Designing a minibinder against a Nonomuraea anti-sigma factor antagonist

The target is an anti-sigma factor antagonist from Nonomuraea, or possibly one domain of it.

Target sequence: MARLVIDMERHGDVDVVRLTGELDMSSKHLLTTALAGPLAAERPRIVLDMAGLRFCDSSGLWQLIDSQRRAESRGGGLRLAGVRGVLARLLTITQLVDQFPPYGSLEDACHWSSLR

Starting binder, 94 residues: NREEVIEFVKEEIENLERQADLLEEFKGKISKEEFKEHAKNMLLLIKLISKAYKKLAKEYKEEDPEFSKQIIELLKEIARIGERVRELLEEASQ

This is the structural model for those sequences.
């Protein structure tokens, strides 16, 4: 059975959430639970490390969009690092790259602007 | 290149088929509202994908009719998946 594994780390004032496996309708609740704390912070700074994610369905994609919007509404943000394959293609053709600018490495995604 | 685009669209179709299979598997195993939300999210994604590739097929209609035809055939597969999901959504609403 496919599984999603989530590892949480803190890099300074940035919450790093590493996803391994498959994000879909059967597993999205795990990400909801993992993001509850980070999204409740004042001015959330969240990076999702997607390098180990092998599959993302439409429910997962919309969860990423909603989570980013929620972080932004609180004065923060949510970034995706290591996006590739079909998900990268989908972000491009749906014109979501403005909302999810490409970050090639986790380190780059964690470099938040000077106004911390 | 154009061959890579065709392969990406085919991979997207396989992923959509897998998503539709998962959605059907979970019918009756999750709440009605949750099921409908997943189905609607899938239909919205299909709409966005279809819009993008319809535009691409139109752009190449005269320059590369073979490529345009390939995209149109793949769009029919995407439309079939959309019809399947719409039926599942209707059934959940009954």
């Amino acid at each position: 059975m496919a599984r999603l594994v989530i590892d949480m780390e803190r890099h300074g004032d940035v919450d790093v959430v590493r996803l391994t496996g498959e994000l879909d309708m059967s597993s999205k609740h795990l990400l909801t639970t993992a993001l509850a704390g980070p999204l409740a912070a004042e001015r959330p700074r969240i990076v999702l490390d997607m390098a180990g994610l092998r599959f993302c369905d439409s429910s997962g994609l919309w969860q990423l969009i909603d989570s980013q919007r929620r972080a932004e509404s609180r004065g923060g943000g949510l970034r995706l690092a290591g996006v590739r394959g079909v998900l990268a293609r989908l972000l491009t053709i749906t014109q979501l790259v403005d909302q999810f600018p490409p970050y090639g490495s986790l380190e780059d995604a964690c470099h938040w602007s000077s106004l911390r | 290149n154009r061959e890579e685009v065709i392969e990406f669209v085919k991979e997207e179709i396989e992923n959509l088929e897998r998503q539709a299979d998962l959605l059907e598997e979970f019918k009756g195993k999750i709440s009605k509202e949750e099921f409908k939300e997943h189905a609607k999210n899938m239909l919205l994604l299909i709409k966005l994908i279809s819009k993008a590739y319809k535009k691409l097929a139109k752009e190449y209609k005269e320059e590369d009719p073979e490529f345009s035809k390939q995209i149109i055939e793949l769009l029919k597969e995407i439309a079939r998946i959309g019809e399947r999901v719409r039926e599942l959504l209707e059934e959940a609403s009954q």

The target's site includes loop residues Glu22, Asp24, Met25, Phe55 and Asp57, a helix bearing Ser58, Ser59 and Trp62, and a helical stretch with Val86, Arg89, Leu90 and Ile93. The binder meets it with two helices. Each design makes one substitution in the incumbent, the best binder so far. All structures and binding effects here are computed, and confirming them would take experiments.

The first design, p.Ile49Leu in helix 2, is expected to reduce affinity, so the starting binder stays. Ile49 rests against target Leu90, whereas the leucine variant has no reliably modelled binding mode. The two side chains are isomers, which suggests that shape matters here.

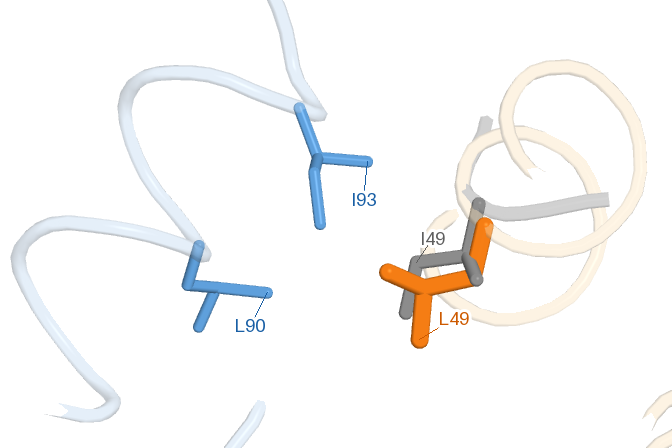
Binder p.Ile49Leu near target Leu90 and Ile93, with the old side chain gray, the new one orange and target residues blue. Throughout, dashed lines are the polar contacts of just the one model drawn; the discussion ignores those that don't recur across predictions.

In helix 1, p.Gln19Glu is expected to enhance affinity greatly and becomes the incumbent. Both residues touch target Asp57 and hydrogen bond to target Ser58 and its backbone, but glutamate also packs against that serine. A carboxylate may accept stronger hydrogen bonds at the start of the target helix, outweighing repulsion from Asp57.

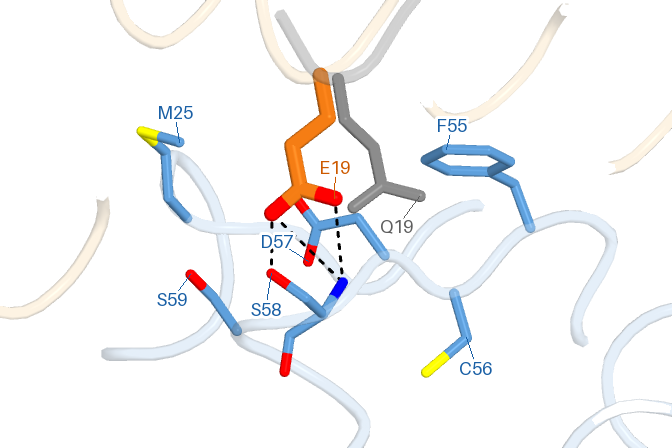
Binder p.Gln19Glu beside target Asp57, Ser58 and Ser59.

With p.Arg18Lys in helix 1, predicted affinity is essentially unchanged, and arginine stays. Lysine loses the salt bridge to target Glu22 and most contact with target Phe55, but also avoids the like charge of target Arg3. These effects may cancel.

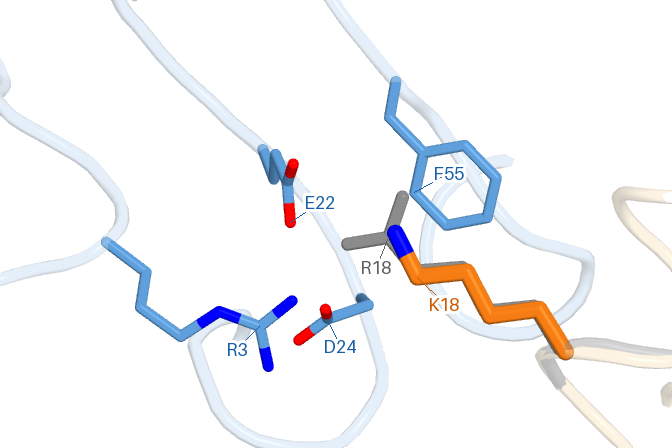
Binder p.Arg18Lys among target Arg3, Glu22 and Phe55.

The helix 2 substitution p.Met42Leu is expected to enhance affinity and is carried forward. Either residue only grazes target Ser58, so local contacts do not explain the gain. Elsewhere, binder Glu11 trades packing against target Val86 for a salt bridge with target Arg89, which may contribute.

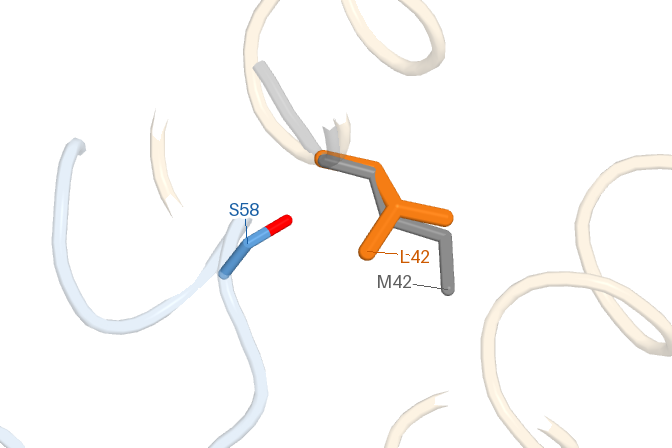
Binder p.Met42Leu next to target Ser58.

Reduced affinity is expected from p.Glu11Gln in helix 1, and it is dropped. The neutral amide gives up the salt bridge to target Arg89 and merely brushes target Val86. Since glutamine is about the size of glutamate, charge is the likely difference.

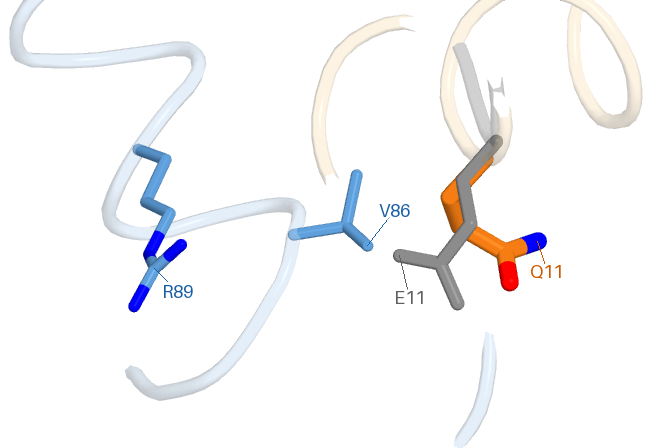
Binder p.Glu11Gln with target Val86 and Arg89.

At the same position, p.Glu11Ala is expected to reduce affinity sharply, so Glu11 remains. Alanine cannot pair with target Arg89 and finds no lasting contact, while binder Ile49 shifts from target Ile93 to Leu90. Losing both reach and charge seems costlier than losing charge alone.

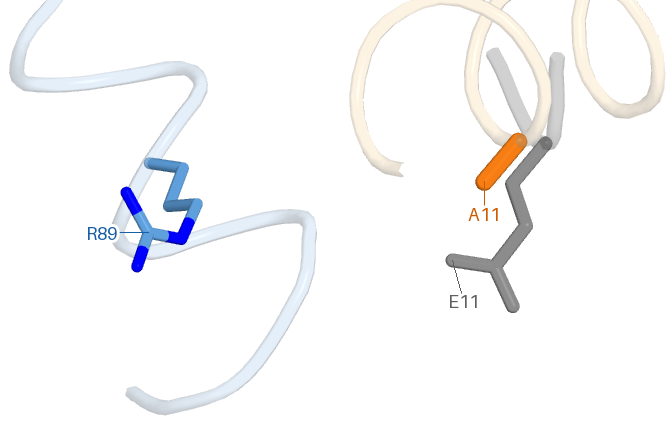
Binder p.Glu11Ala opposite target Arg89.

For p.Glu19Ser, the prediction is a large loss of affinity, and the incumbent stands. Serine only skims target Phe55, Asp57 and Ser58. It relieves the charge repulsion but is probably too short to make glutamate's hydrogen bonds to Ser58.

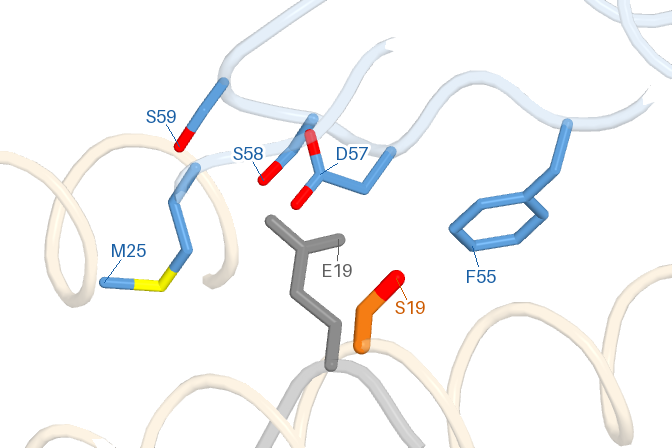
Binder p.Glu19Ser near target Phe55, Asp57 and Ser58.

In helix 2, p.Asn41Gly is expected to enhance affinity and joins the incumbent. Asparagine packs against target Trp62, while glycine hydrogen bonds to it through the backbone. Glycine usually destabilizes a helix, but having no side chain may let this one sit more snugly against the bulky indole.

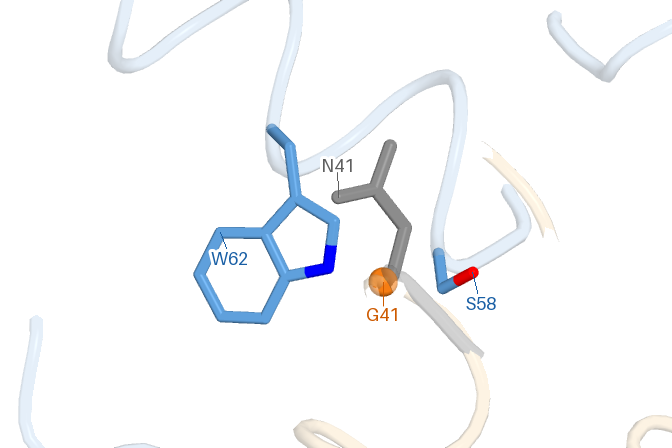
Binder p.Asn41Gly beside target Ser58 and Trp62.

The design with p.Glu19Asp is expected to reduce affinity greatly and is set aside. Aspartate keeps the charge and the bonds to target Ser58, but lacks the bond that Glu19 now makes to the backbone of target Ser59. Binder His38 also loses its bond to that serine. The network appears to need glutamate's extra methylene.

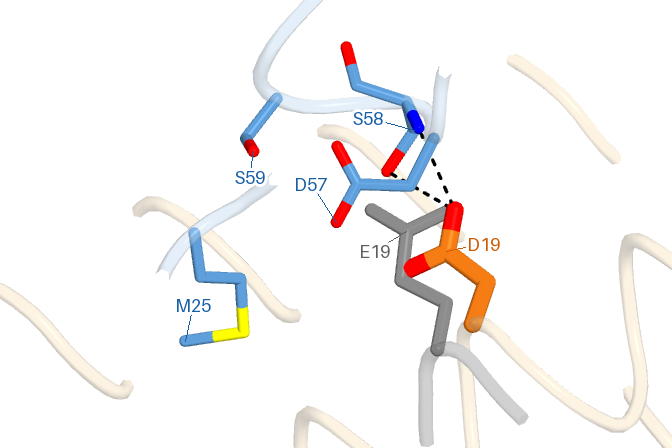
Binder p.Glu19Asp with target Asp57, Ser58 and Ser59.

With p.Leu45Val in helix 2, expected affinity falls steeply, so leucine stays. Leu45 touches both target Ser58 and Leu90, spanning two parts of the site, and the valine variant cannot be placed with confidence. A shorter, beta-branched side chain may fail to fill that space.

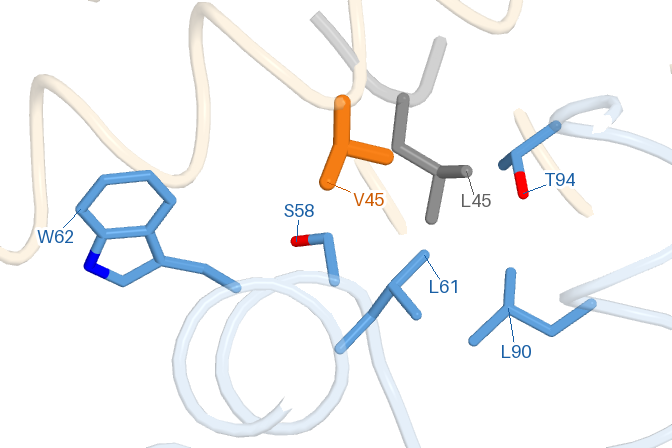
Binder p.Leu45Val among target Ser58, Leu61, Trp62 and Leu90.

Back in helix 1, p.Asn15Arg is expected to reduce affinity severely and is discarded. Asn15 lies against target Phe55, while arginine yields no dependable model of the complex. A long, charged residue may not fit here.

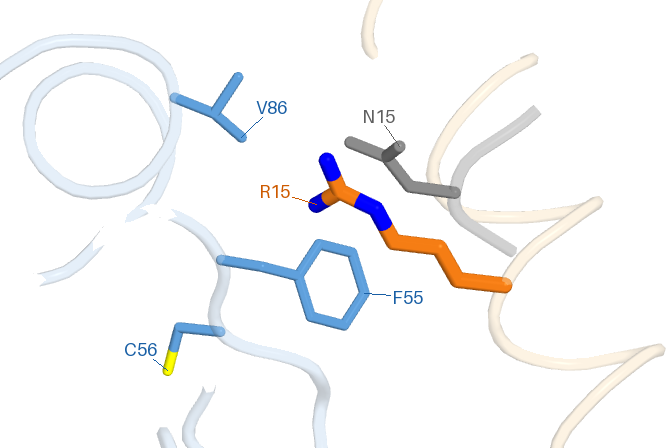
Binder p.Asn15Arg near target Phe55, Cys56 and Val86.

The helix 1 substitution p.Phe8Val leaves predicted affinity about level and is not adopted. Phenylalanine leans on target Arg89, which valine hardly reaches, so this packing seems to contribute little.

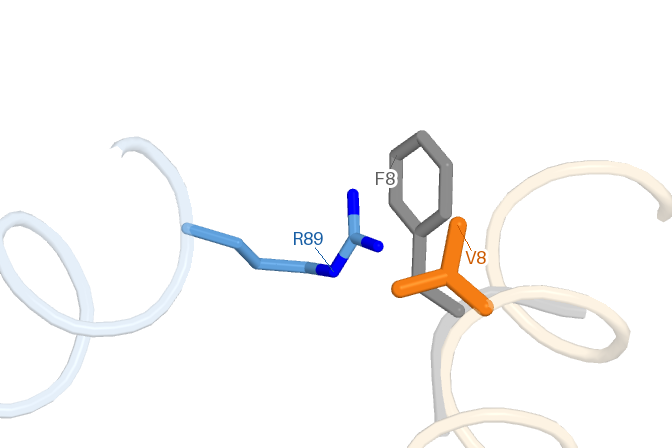
Binder p.Phe8Val next to target Arg89.

A large reduction in affinity is expected from p.Asn15Lys, and Asn15 is retained. Asparagine's contact with target Phe55 again gives way to an uncertain binding mode. Lysine and arginine are both long and positive, so size and charge cannot be separated as causes.

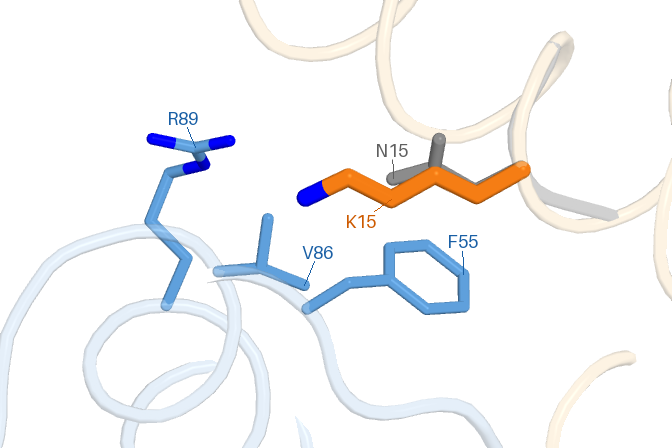
Binder p.Asn15Lys, laid onto the earlier design's pose, with target Phe55, Val86 and Arg89.

Next, p.Gly41Ser is expected to reduce affinity greatly, leaving glycine in place. Serine keeps the backbone bond to target Trp62 and adds contact with target Ser58. However, three polar links disappear: the salt bridges from binder Glu11 to target Arg89 and from binder Arg18 to target Asp24, and the bond from binder Glu19 to the target Ser59 backbone. Even a small side chain may nudge the binder out of position.

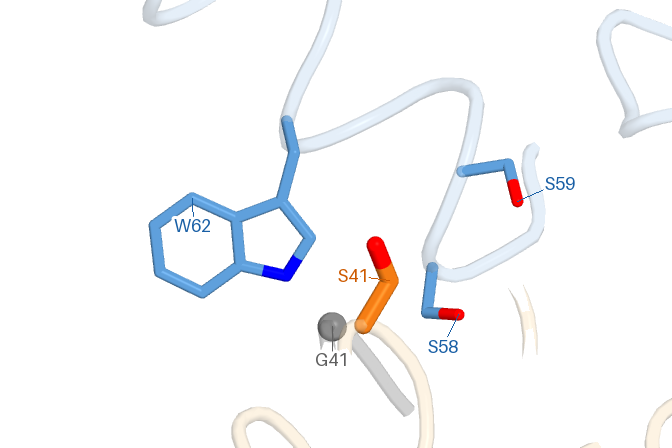
Binder p.Gly41Ser beside target Ser58, Ser59 and Trp62.

In helix 2, p.Leu44Gly brings a steep drop in expected affinity and is rejected. Leucine's packing against target Trp62 all but vanishes, and the same three polar links break. Here glycine probably removes useful hydrophobic surface and loosens the helix.

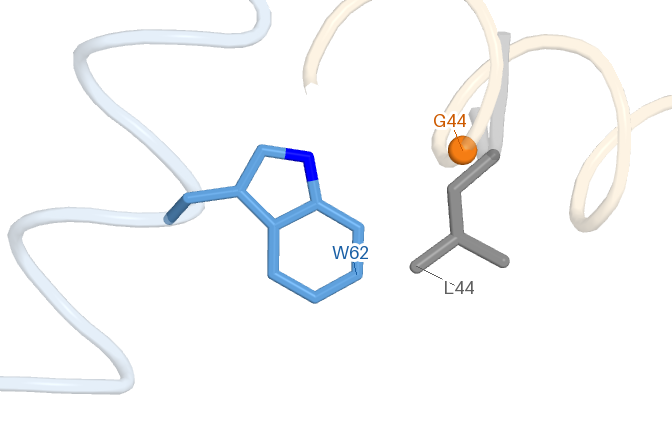
Binder p.Leu44Gly opposite target Trp62.

The design with p.Leu23Thr in helix 1 is expected to reduce affinity sharply, so the incumbent holds. Leucine nestles against target Met25, while threonine scarcely meets it, and the three polar links are again lost. A small polar residue seems a poor partner for methionine.

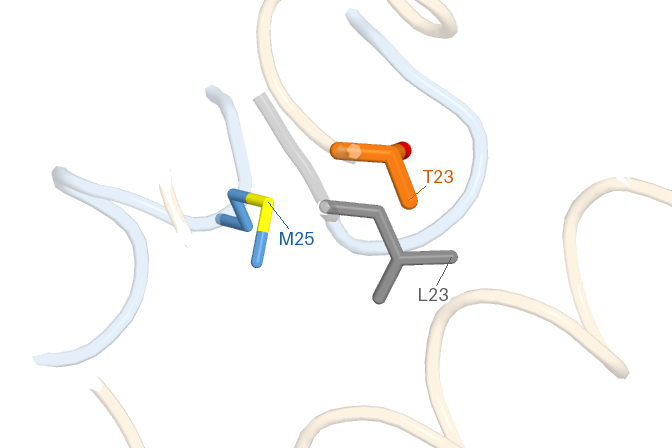
Binder p.Leu23Thr next to target Met25.

Also in helix 1, p.Glu12Met is expected to reduce affinity and is not kept. Glutamate only grazes target Leu90, whereas methionine packs against target Leu90 and Ile93. The three polar links go missing, and the added packing apparently cannot compensate.

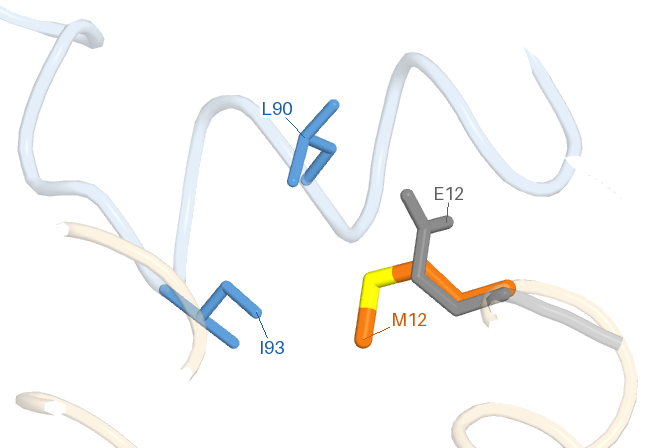
Binder p.Glu12Met with target Leu90 and Ile93.

With p.Glu12Tyr, predicted affinity is much lower, and Glu12 stays. Tyrosine presses against target Val86 and Leu90, and binder Phe8 gains contacts too, but the same polar links are lost. Hydrophobic bulk here may draw the binder into a less favorable alignment.

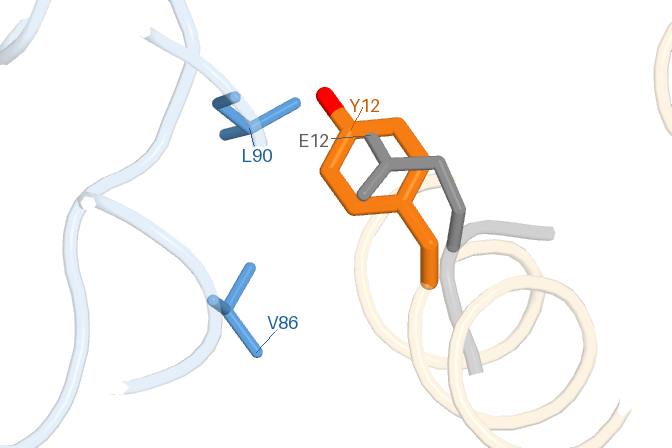
Binder p.Glu12Tyr near target Val86 and Leu90.

The best design overall combines p.Gln19Glu, p.Met42Leu and p.Asn41Gly. Its interface is confidently modelled, and its predicted affinity is far above that of the starting binder.

Final sequence: NREEVIEFVKEEIENLEREADLLEEFKGKISKEEFKEHAKGLLLLIKLISKAYKKLAKEYKEEDPEFSKQIIELLKEIARIGERVRELLEEASQ

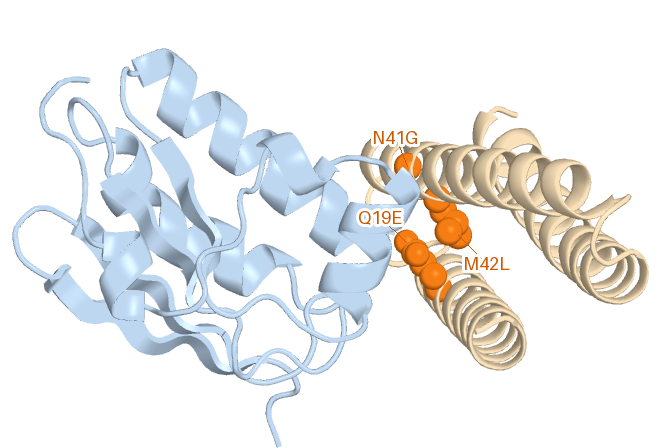
The final complex, with the target pale blue, the binder pale orange and side chains that differ from the start as orange spheres.

On binder helix 1, the predictions favor glutamate at 19 to hydrogen bond with target Ser58 and Ser59, and glutamate at 11 to pair with target Arg89. They also favor a compact asparagine at 15 against target Phe55 and leucine at 23 against target Met25. Binder positions 8 and 18 look more forgiving, though each is tested with only one alternative.

On helix 2, they favor glycine at 41 and leucine at 44 around target Trp62, leucine at 42 and 45, and isoleucine at 49 near target Ile93. They argue against shortening the side chains at binder positions 11, 19, 23, 44 and 45, placing long cations at 15, or adding a side chain at 41. Extra hydrophobic packing, as at position 12, is disfavored when it comes with the loss of salt bridges and hydrogen bonds elsewhere.